A histidine sits in a short loop between a helix and a strand of ATG10, a ubiquitin-like-conjugating enzyme from the darkling beetles (Tenebrionidae). Its ring can stack against other side chains or form hydrogen bonds, and it lies within the site where our binder, an antibody Fv, is modelled. The structures and binding outcomes here are all computed predictions, with no experimental measurements behind them.

The target, possibly one domain of the protein: MNRKRDITLQIVHEPEGTDPFVTSGYAHRETMSASGDDGGGLSYEKFLECIKQIVQISNDIHDGWQLHSKEGVDTGGYITKKASQELEKSSEGAKLIALFEYHIAYNINYGVPVLCFLAWKQDGSSLQIEEYCEYNKKFSDYDILSTLTQLDHPVLCRPFLTLHPCRTRDVLDTFQNKSKNPVISWLSVISPFLDLRLEEEYIKAC

The starting design: VH: QVQLQQSGAELVRPGTSVKISCKASGYTFTTYGAGWVKQRPGHGLEWIGDIRLSSGYTNYNEKFKGKATLTADTSSSTAYMQLSSLTSEDSAVYFCATYDGQDTYWGQGTTLTVSS VL: DIQMTQSSSSFSVSLGDRTTITCKASEDIKLRLAWFQQKPGNAPRLLISGALILATGVPSRFSGSGSGKDYTLSITSLQTEDVATYYCQQYDKLPYTFGGGTKLEIK

In silico complex, binder last:
Amino acid sequence: MNRKRDITLQIVHEPEGTDPFVTSGYAHRETMSASGDDGGGLSYEKFLECIKQIVQISNDIHDGWQLHSKEGVDTGGYITKKASQELEKSSEGAKLIALFEYHIAYNINYGVPVLCFLAWKQDGSSLQIEEYCEYNKKFSDYDILSTLTQLDHPVLCRPFLTLHPCRTRDVLDTFQNKSKNPVISWLSVISPFLDLRLEEEYIKAC
Amino acid sequence: QVQLQQSGAELVRPGTSVKISCKASGYTFTTYGAGWVKQRPGHGLEWIGDIRLSSGYTNYNEKFKGKATLTADTSSSTAYMQLSSLTSEDSAVYFCATYDGQDTYWGQGTTLTVSS
Amino acid sequence: DIQMTQSSSSFSVSLGDRTTITCKASEDIKLRLAWFQQKPGNAPRLLISGALILATGVPSRFSGSGSGKDYTLSITSLQTEDVATYYCQQYDKLPYTFGGGTKLEIK
Repeated sequence: MNRKRDITLQIVHEPEGTDPFVTSGYAHRETMSASGDDGGGLSYEKFLECIKQIVQISNDIHDGWQLHSKEGVDTGGYITKKASQELEKSSEGAKLIALFEYHIAYNINYGVPVLCFLAWKQDGSSLQIEEYCEYNKKFSDYDILSTLTQLDHPVLCRPFLTLHPCRTRDVLDTFQNKSKNPVISWLSVISPFLDLRLEEEYIKAC
Repeated sequence: QVQLQQSGAELVRPGTSVKISCKASGYTFTTYGAGWVKQRPGHGLEWIGDIRLSSGYTNYNEKFKGKATLTADTSSSTAYMQLSSLTSEDSAVYFCATYDGQDTYWGQGTTLTVSS
Repeated sequence: DIQMTQSSSSFSVSLGDRTTITCKASEDIKLRLAWFQQKPGNAPRLLISGALILATGVPSRFSGSGSGKDYTLSITSLQTEDVATYYCQQYDKLPYTFGGGTKLEIK
């Protein structure tokens, strides 16, 4: 029943490197996009197209999204952005300066994008969930505390903070082929909850 | 591995013009653009302007409008800065740079000497 | 234009020591501050962006802090390769402006 918070990602280690950013050079061992329909999911091929568009827009406005791949992982494309944030406690006006590292990756098991992050205070210590919620007015609601969790990054297999993936399906289903870039559309809904600003240029691409 | 190679040092007379080139190698340069920075001996750094290689759109420091003209040739991955009506105050090292939102990549610099 | 002030133009530090370099903006620049290192004859090298974010390949002995108008570059365990001039730059408003630089020397 509580397996939503305990999702374990299994990495298949390939014997030789793959170039996941070259659209035509990929091995077909990972073809969920060809099967096409996992009840409102998004194929990896479409996901990769979408995050490449995000990076293209990001390069034009210099807001820091960078494309990565992990050698030996079939769905190993992901993007990262670092942002310095000044956060304010809702009731007291106290301020916190923190570094956020946001990742957007693909969870092959659920066929959805994942927005996950790490955060640190200026002294280099990790920003804990409870402390972050004090500085995020959108997390003053008790329901939000139950949806923010720690899960393994789908590609890097290390713990990151994230909103639980089940909400991702609901958001993607809302767009149902109505958006040119469903990853941007999804991101526009969920990024405000994690203090990630999405510039107007991204919205225009939808 | 983005690399920026600038044209060589220039020794020119006052009242003339000079065109400095900045050639990129590496596949990512064509998406970012080029910025230009002036450094005089004993002075700090001054931002001149930038140009986006995808559109040719330019931003100028008002101080350098009329002095500097930024252009680019996307087919050769080369940005250019023309400096006009040169005076001794234009003697400096000029750098091109690009910024991808996290890291900068810089040319080696071009020394301009304007000698009366 | 936003004026960027680095109060020390130069100072000497012993190897292995901790040092700090300060930068003050004439108005709030909202963490939109970069630190550059420049050695003689070379182009500047980005060390820190967003006041806090280490650029790729920059050693962890470099760190940034500050907010509002006041910013600091810290170097712990100073190495010989850290001899350079350090510039801050704001990129909050056009025109982007640099501090006057702080030259760091080894005793």

Numbering runs sequentially along each chain, and antibody residues carry a VH or VL label. At the start, the heavy chain meets the target's helical Asn59 and Asp60, just before that histidine, His62. The light chain lies across target strands bearing Lys82 to Glu86 and Ile97 to Leu99. Each trial alters the working design, the best one so far, and is compared with it.

The first trial pairs VH Gly101Asn in CDR-H3 with VL Leu52Phe in CDR-L2. The glycine grazes the target's Gly64, while the leucine rests against Ser84, Ile97 and Gln122. This variant is predicted to underperform the working design and has no reliable pose. Both replacements add bulk, so crowding is plausible, but either could be responsible.

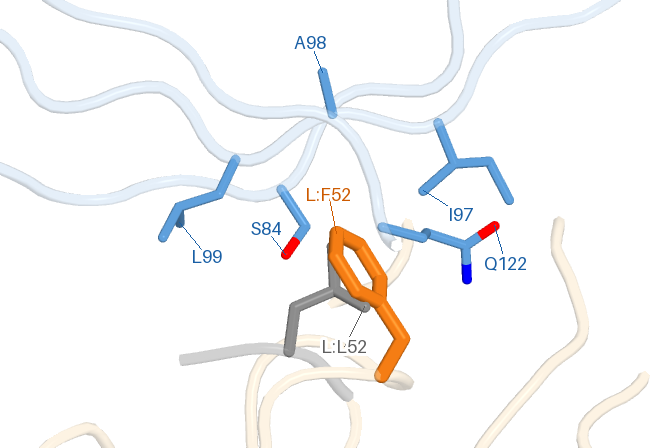
VL Leu52Phe near target Ser84, Ile97 and Gln122, with the old side chain gray, the new one orange and target residues blue. In every panel, a dashed line is a polar contact in that particular model; only those that persist from model to model count as bonds in the text.

VL Gly50Met replaces a CDR-L2 glycine whose backbone hydrogen-bonds to the target's Ser84. The mutation severely compromises predicted affinity, and the antibody cannot be placed with confidence. A backbone bond needs a close approach, which may leave no room for a side chain.

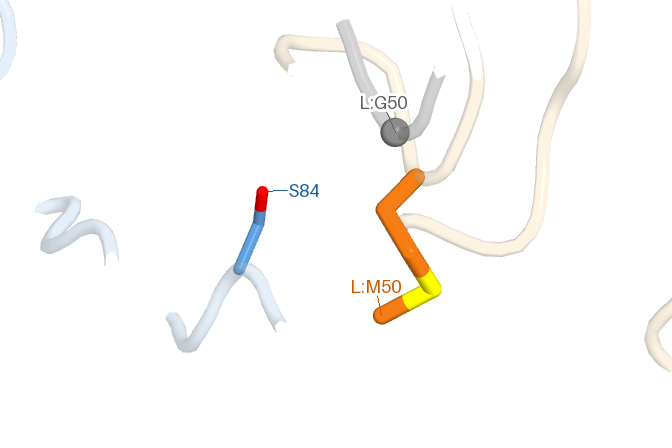
VL Gly50Met beside target Ser84.

Next, VL Leu31Asp accompanies VL Leu52Phe. The first of these leucines, in CDR-L1, covers the target's Ser84, Gln85, Glu86 and Ile97, and the second shares Ser84 and Ile97. Swapped into the working design, the pair greatly impairs modelled binding, leaving the pose uncertain. Aspartate would put a negative charge near Glu86 and remove a greasy partner for Ile97, though the phenylalanine may also contribute.

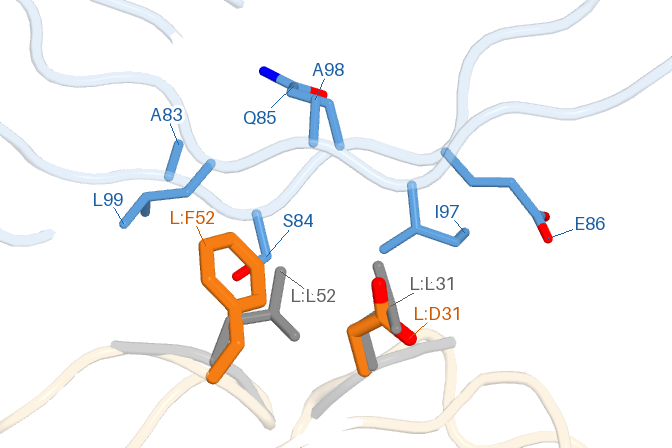
VL Leu31Asp and Leu52Phe, laid onto the earlier design's pose, near target Ser84, Glu86 and Ile97.

VH Tyr32Met and VL Ile53Phe alter both chains. The CDR-H1 tyrosine leans on the target's Asn59, and the CDR-L2 isoleucine on Lys82, Ala83 and Leu99. Relative to the working design, predicted affinity is roughly maintained. The methionine only brushes Asn59, while the phenylalanine keeps the isoleucine's partners and adds Ser84. As the pose shifts, VL Arg32 forms a salt bridge with the target's Glu199 and VL Leu52 reaches Leu99, but VH Thr31 loses its hydrogen bond to Asn59 and VL Lys30 nears the like-charged Arg197. Gains and losses may cancel, and neither replacement is kept.

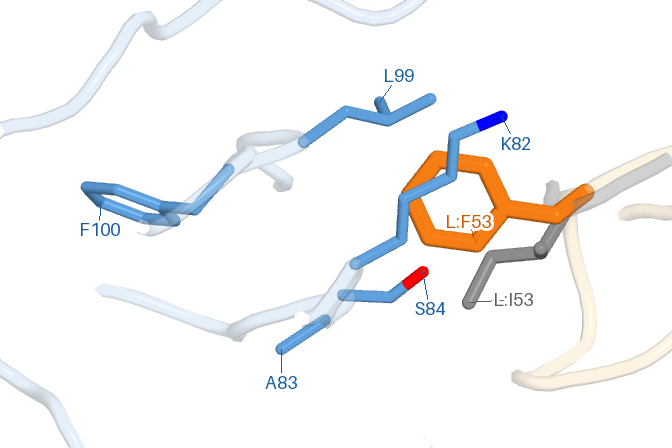
VL Ile53Phe among target Lys82, Ala83, Ser84 and Leu99.

VL Gly50Arg and VL Leu52Gly change two residues that touch the target's Ser84, one by its backbone and one by its side chain. In the prediction, this binder falls far behind the working design and finds no convincing pose. Arginine may crowd the spot, as methionine seems to, while losing the leucine could uncover Ile97.

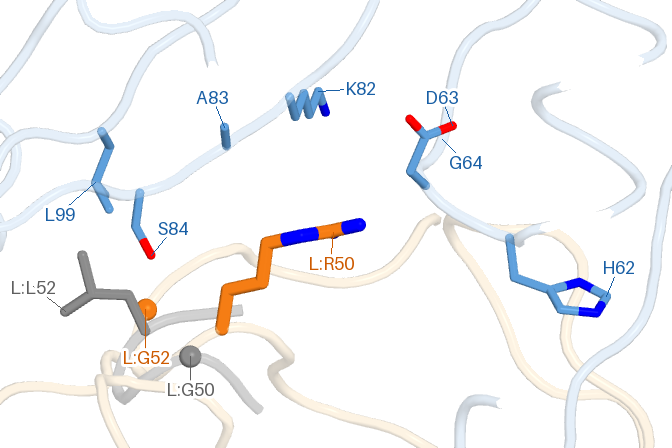
VL Gly50Arg and Leu52Gly near target Lys82, Ala83, Ser84 and Leu99.

VH Gly101Tyr puts an aromatic ring where glycine just reaches the target's Gly64. The mutation lowers expected affinity, and the pose becomes unreliable. CDR-H3 may need glycine's small size or its freedom to bend here.

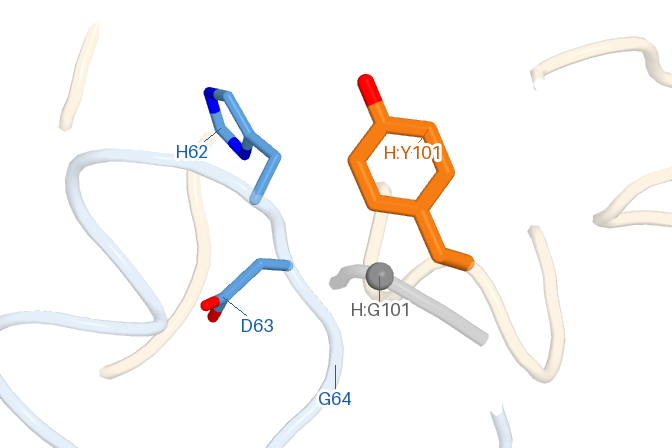
VH Gly101Tyr near target His62, Asp63 and Gly64.

VH Gly33Ala in CDR-H1 comes with VH Ser54Arg in CDR-H2. The glycine has no steady target contact, and the serine skims the target's Asp60. Introduced together, they boost predicted binding, and both join the working design. The alanine's methyl group meets His62 and the arginine lies along Gln56, although the shifted pose costs VH Thr31 its hydrogen bond to Asn59. Both appear to fill unused space, and the credit cannot be divided.

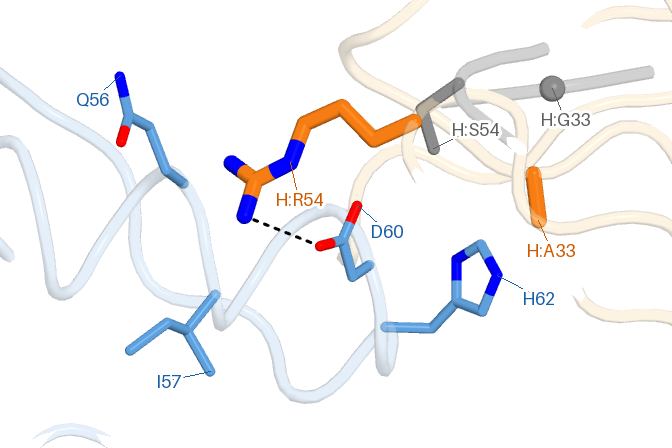
VH Gly33Ala and Ser54Arg near target Gln56, Asp60 and His62.

VL Leu31Pro replaces the leucine spanning the target's Ser84 to Glu86 and Ile97. Modelled affinity drops steeply from that of the working design, and no dependable pose emerges. Proline is nonpolar but short and rigid, so it probably cannot cover the same surface and may distort the loop.

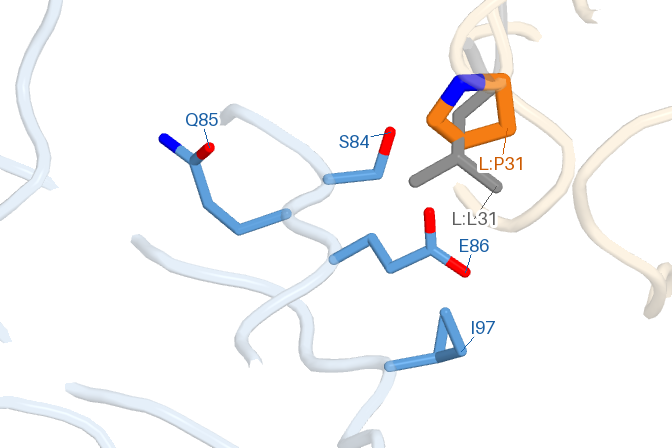
VL Leu31Pro, laid onto the earlier design's pose, near target Ser84, Gln85, Glu86 and Ile97.

VH Asp100Arg reverses the charge of a CDR-H3 residue whose backbone hydrogen-bonds to the target's Gln66, while VL Leu31Tyr enlarges the leucine beside Ile97. The variant is predicted to do much worse than the working design, with its placement unresolved. Tyrosine may be too broad for the leucine's place, but the arginine's effect cannot be separated out.

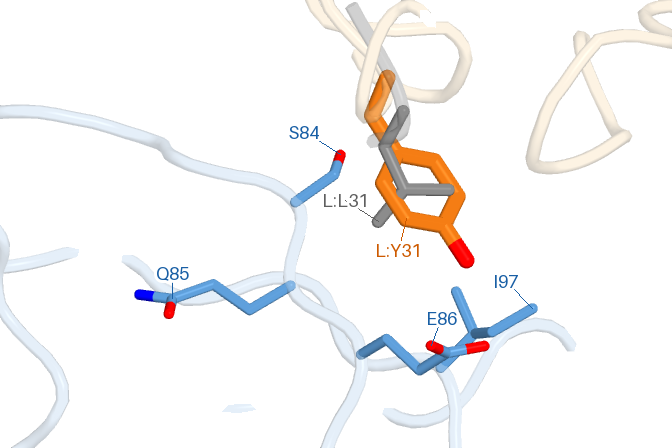
VL Leu31Tyr beside target Ser84, Gln85, Glu86 and Ile97.

VL Leu31Tyr returns with VL Ile53Met, changing the residues that cover the target's Ile97 and Leu99, respectively. These mutations badly weaken computed affinity and yield no trustworthy pose. Suspicion falls on the tyrosine, common to this trial and the previous one, though it is never tested alone.

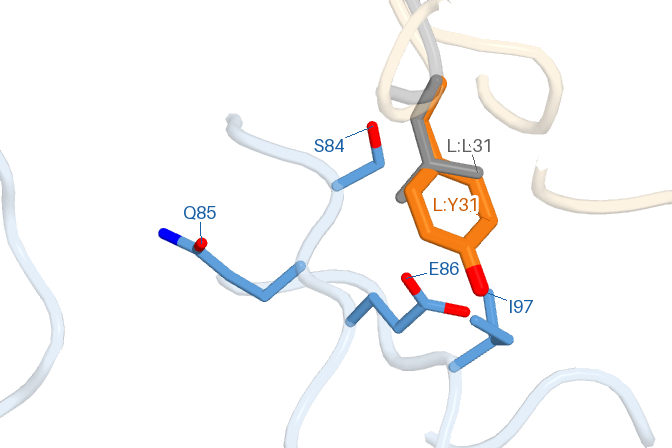
VL Leu31Tyr, laid onto the earlier design's pose, near target Ser84, Gln85, Glu86 and Ile97.

VH Arg52Asn shortens a CDR-H2 arginine that now lightly touches the target's Asp60, Ile61 and Glu201, and VL Leu31His replaces the leucine over Ser84 to Glu86. Placed in the working design, they sharply impair predicted binding, and the pose is again doubtful. Asparagine removes a positive charge near two acids, while histidine is flatter and more polar than leucine. Either could matter.

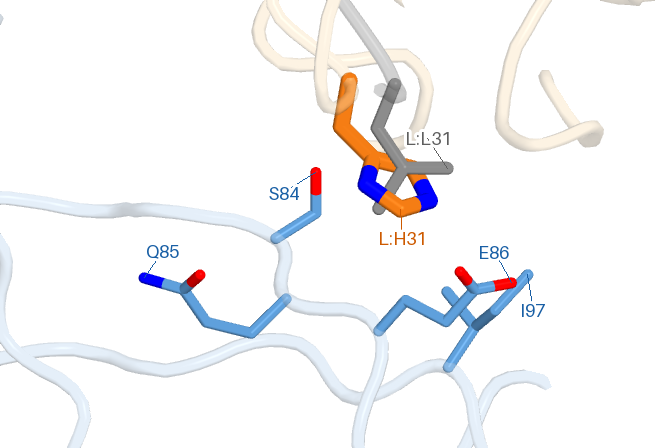
VL Leu31His beside target Ser84, Gln85, Glu86 and Ile97.

VL Ile53Leu moves a single branch in the side chain touching the target's Lys82, Ala83 and Leu99. Against the working design, expected affinity decreases greatly. The leucine keeps those partners, but the pose moves. VL Leu31 loses the target's Ile97, VH Thr31 loses Asn59 and VH Arg54 loses Gln56. In exchange, VH Asp50 hydrogen-bonds to His62, and salt bridges link VH Arg52 to Asp60 and VL Arg32 to Glu199. The lost packing may outweigh the polar gains, but the contacts do not really explain so large a drop.

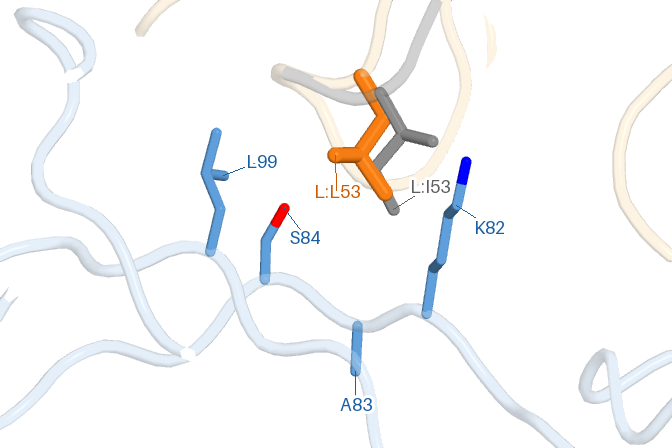
VL Ile53Leu among target Lys82, Ala83, Ser84 and Leu99.

VH Arg52Lys keeps a positive charge near the target's Asp60 and Glu201, and is paired with VL Ile53Leu over Leu99. This binder is predicted to trail the working design by a wide margin, without a settled pose. The leucine alone produces a large drop, so we learn little about the lysine.

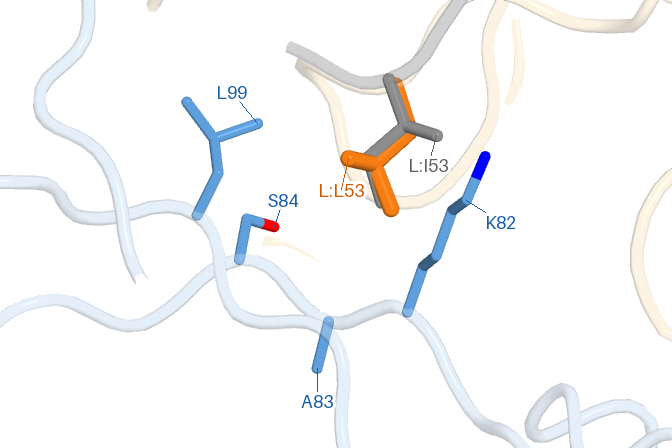
VL Ile53Leu near target Lys82, Ala83, Ser84 and Leu99.

VH Gly101Trp installs the largest side chain where glycine now brushes the target's Gly64 and Gln66. The mutation heavily compromises modelled affinity and gives no credible pose. Together with the tyrosine result, this suggests that the position has little room to spare.

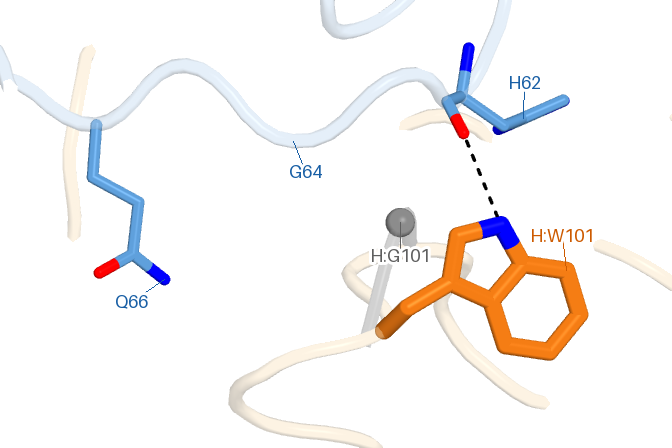
VH Gly101Trp near target His62, Gly64 and Gln66.

VH Asp100Ile makes a nonpolar residue of the aspartate whose backbone bonds to the target's Gln66. Swapped in, it greatly boosts predicted binding and is carried forward. The isoleucine makes only glancing contact with the target's Thr8, Leu9 and Asn59. In the shifted pose, VH Gln102 hydrogen-bonds to the backbone of Gly64, while VH Thr31 and VH Tyr32 leave Asn59 and VH Arg54 leaves Gln56. These contacts hardly account for the gain. Perhaps removing a charge that is costly to bury lets the loop sit better.

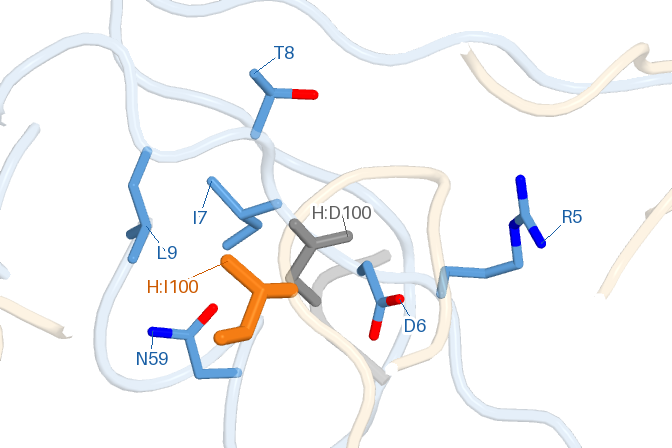
VH Asp100Ile, with the old binder laid onto the new pose, near target Thr8, Leu9 and Asn59.

VH Arg52Tyr replaces an arginine that now lies against the target's Asp60 and forms a salt bridge with Glu201. Predicted affinity falls far below that of the working design. Tyrosine contacts Asp60 and His62 but cannot make the salt bridge. The pose also shifts, and VH Gln102 trades its hydrogen bond with Gly64 for simple packing. Losing these polar links is a likely cause.

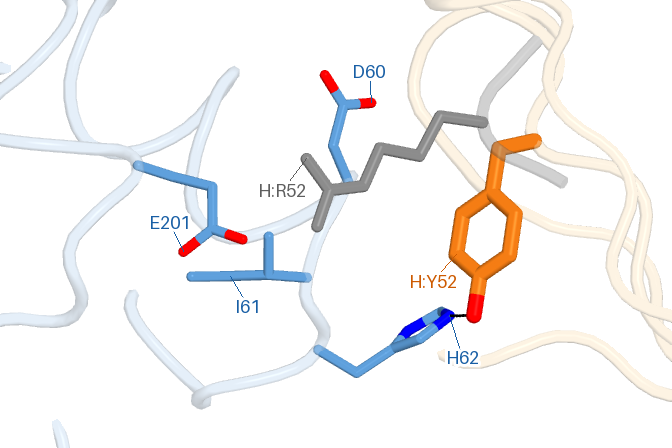
VH Arg52Tyr near target Asp60, His62 and Glu201.

VL Lys30His changes a CDR-L1 residue with no steady target contact. The variant is predicted to perform much like the working design and is not adopted. Although the pose moves, histidine finds no lasting partner either, which probably explains the indifference.

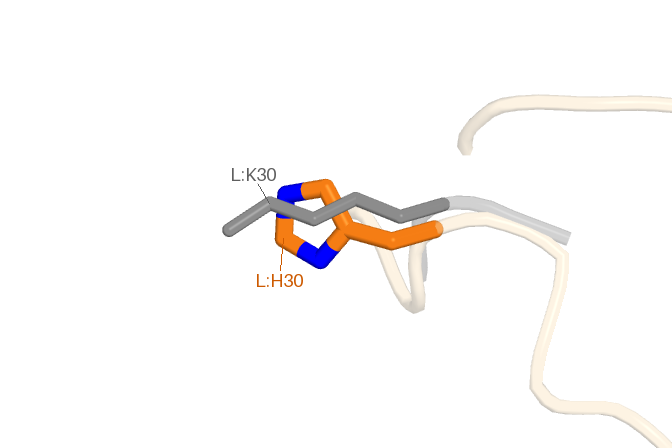
VL Lys30His, with no target residue close enough to be drawn.

The best design overall carries VH Gly33Ala, Ser54Arg and Asp100Ile, with the light chain unchanged. It is predicted to bind far better than the start, and its interface is modelled with confidence.

The final design: VH: QVQLQQSGAELVRPGTSVKISCKASGYTFTTYAAGWVKQRPGHGLEWIGDIRLRSGYTNYNEKFKGKATLTADTSSSTAYMQLSSLTSEDSAVYFCATYIGQDTYWGQGTTLTVSS VL: DIQMTQSSSSFSVSLGDRTTITCKASEDIKLRLAWFQQKPGNAPRLLISGALILATGVPSRFSGSGSGKDYTLSITSLQTEDVATYYCQQYDKLPYTFGGGTKLEIK

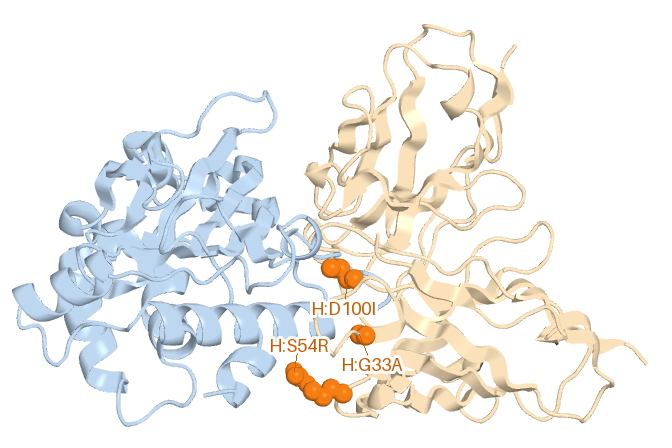
The final complex, with the target pale blue, the binder pale orange and side chains that differ from the start as orange spheres.

On the target's strands, the predictions favor a close, largely nonpolar fit. That means VL Leu31 and VL Leu52 over Ser84 and Ile97, VL Gly50 with its backbone bonded to Ser84, and VL Ile53 over Lys82, Ala83 and Leu99. The framework residue VL Ser67 also touches Ile97.

Around the target's helix and histidine loop, they favor a mixed surface. VH Arg52 supplies a long, positive side chain for Asp60 and Glu201, and VH Ile100 is preferred to aspartate. In the final model, the small VH Ala33 sits against Asp60, VH Tyr99 meets His62 and VH Phe29 covers Val55 and Gln56. Hydrogen bonds join VH Tyr27 to Asn59, and VH Gln102 to the Gly64 backbone and Lys82. VH Arg54 no longer rests on Gln56, so its value is uncertain.

The predictions argue against bulk at VL Gly50 or VH Gly101, against giving up the charge of VH Arg52, and against every replacement tried at VL Leu31, though only proline is tested alone there. Even conservative replacements call for care, since leucine at VL position 53 is predicted to be costly while phenylalanine, in a paired trial, is tolerated.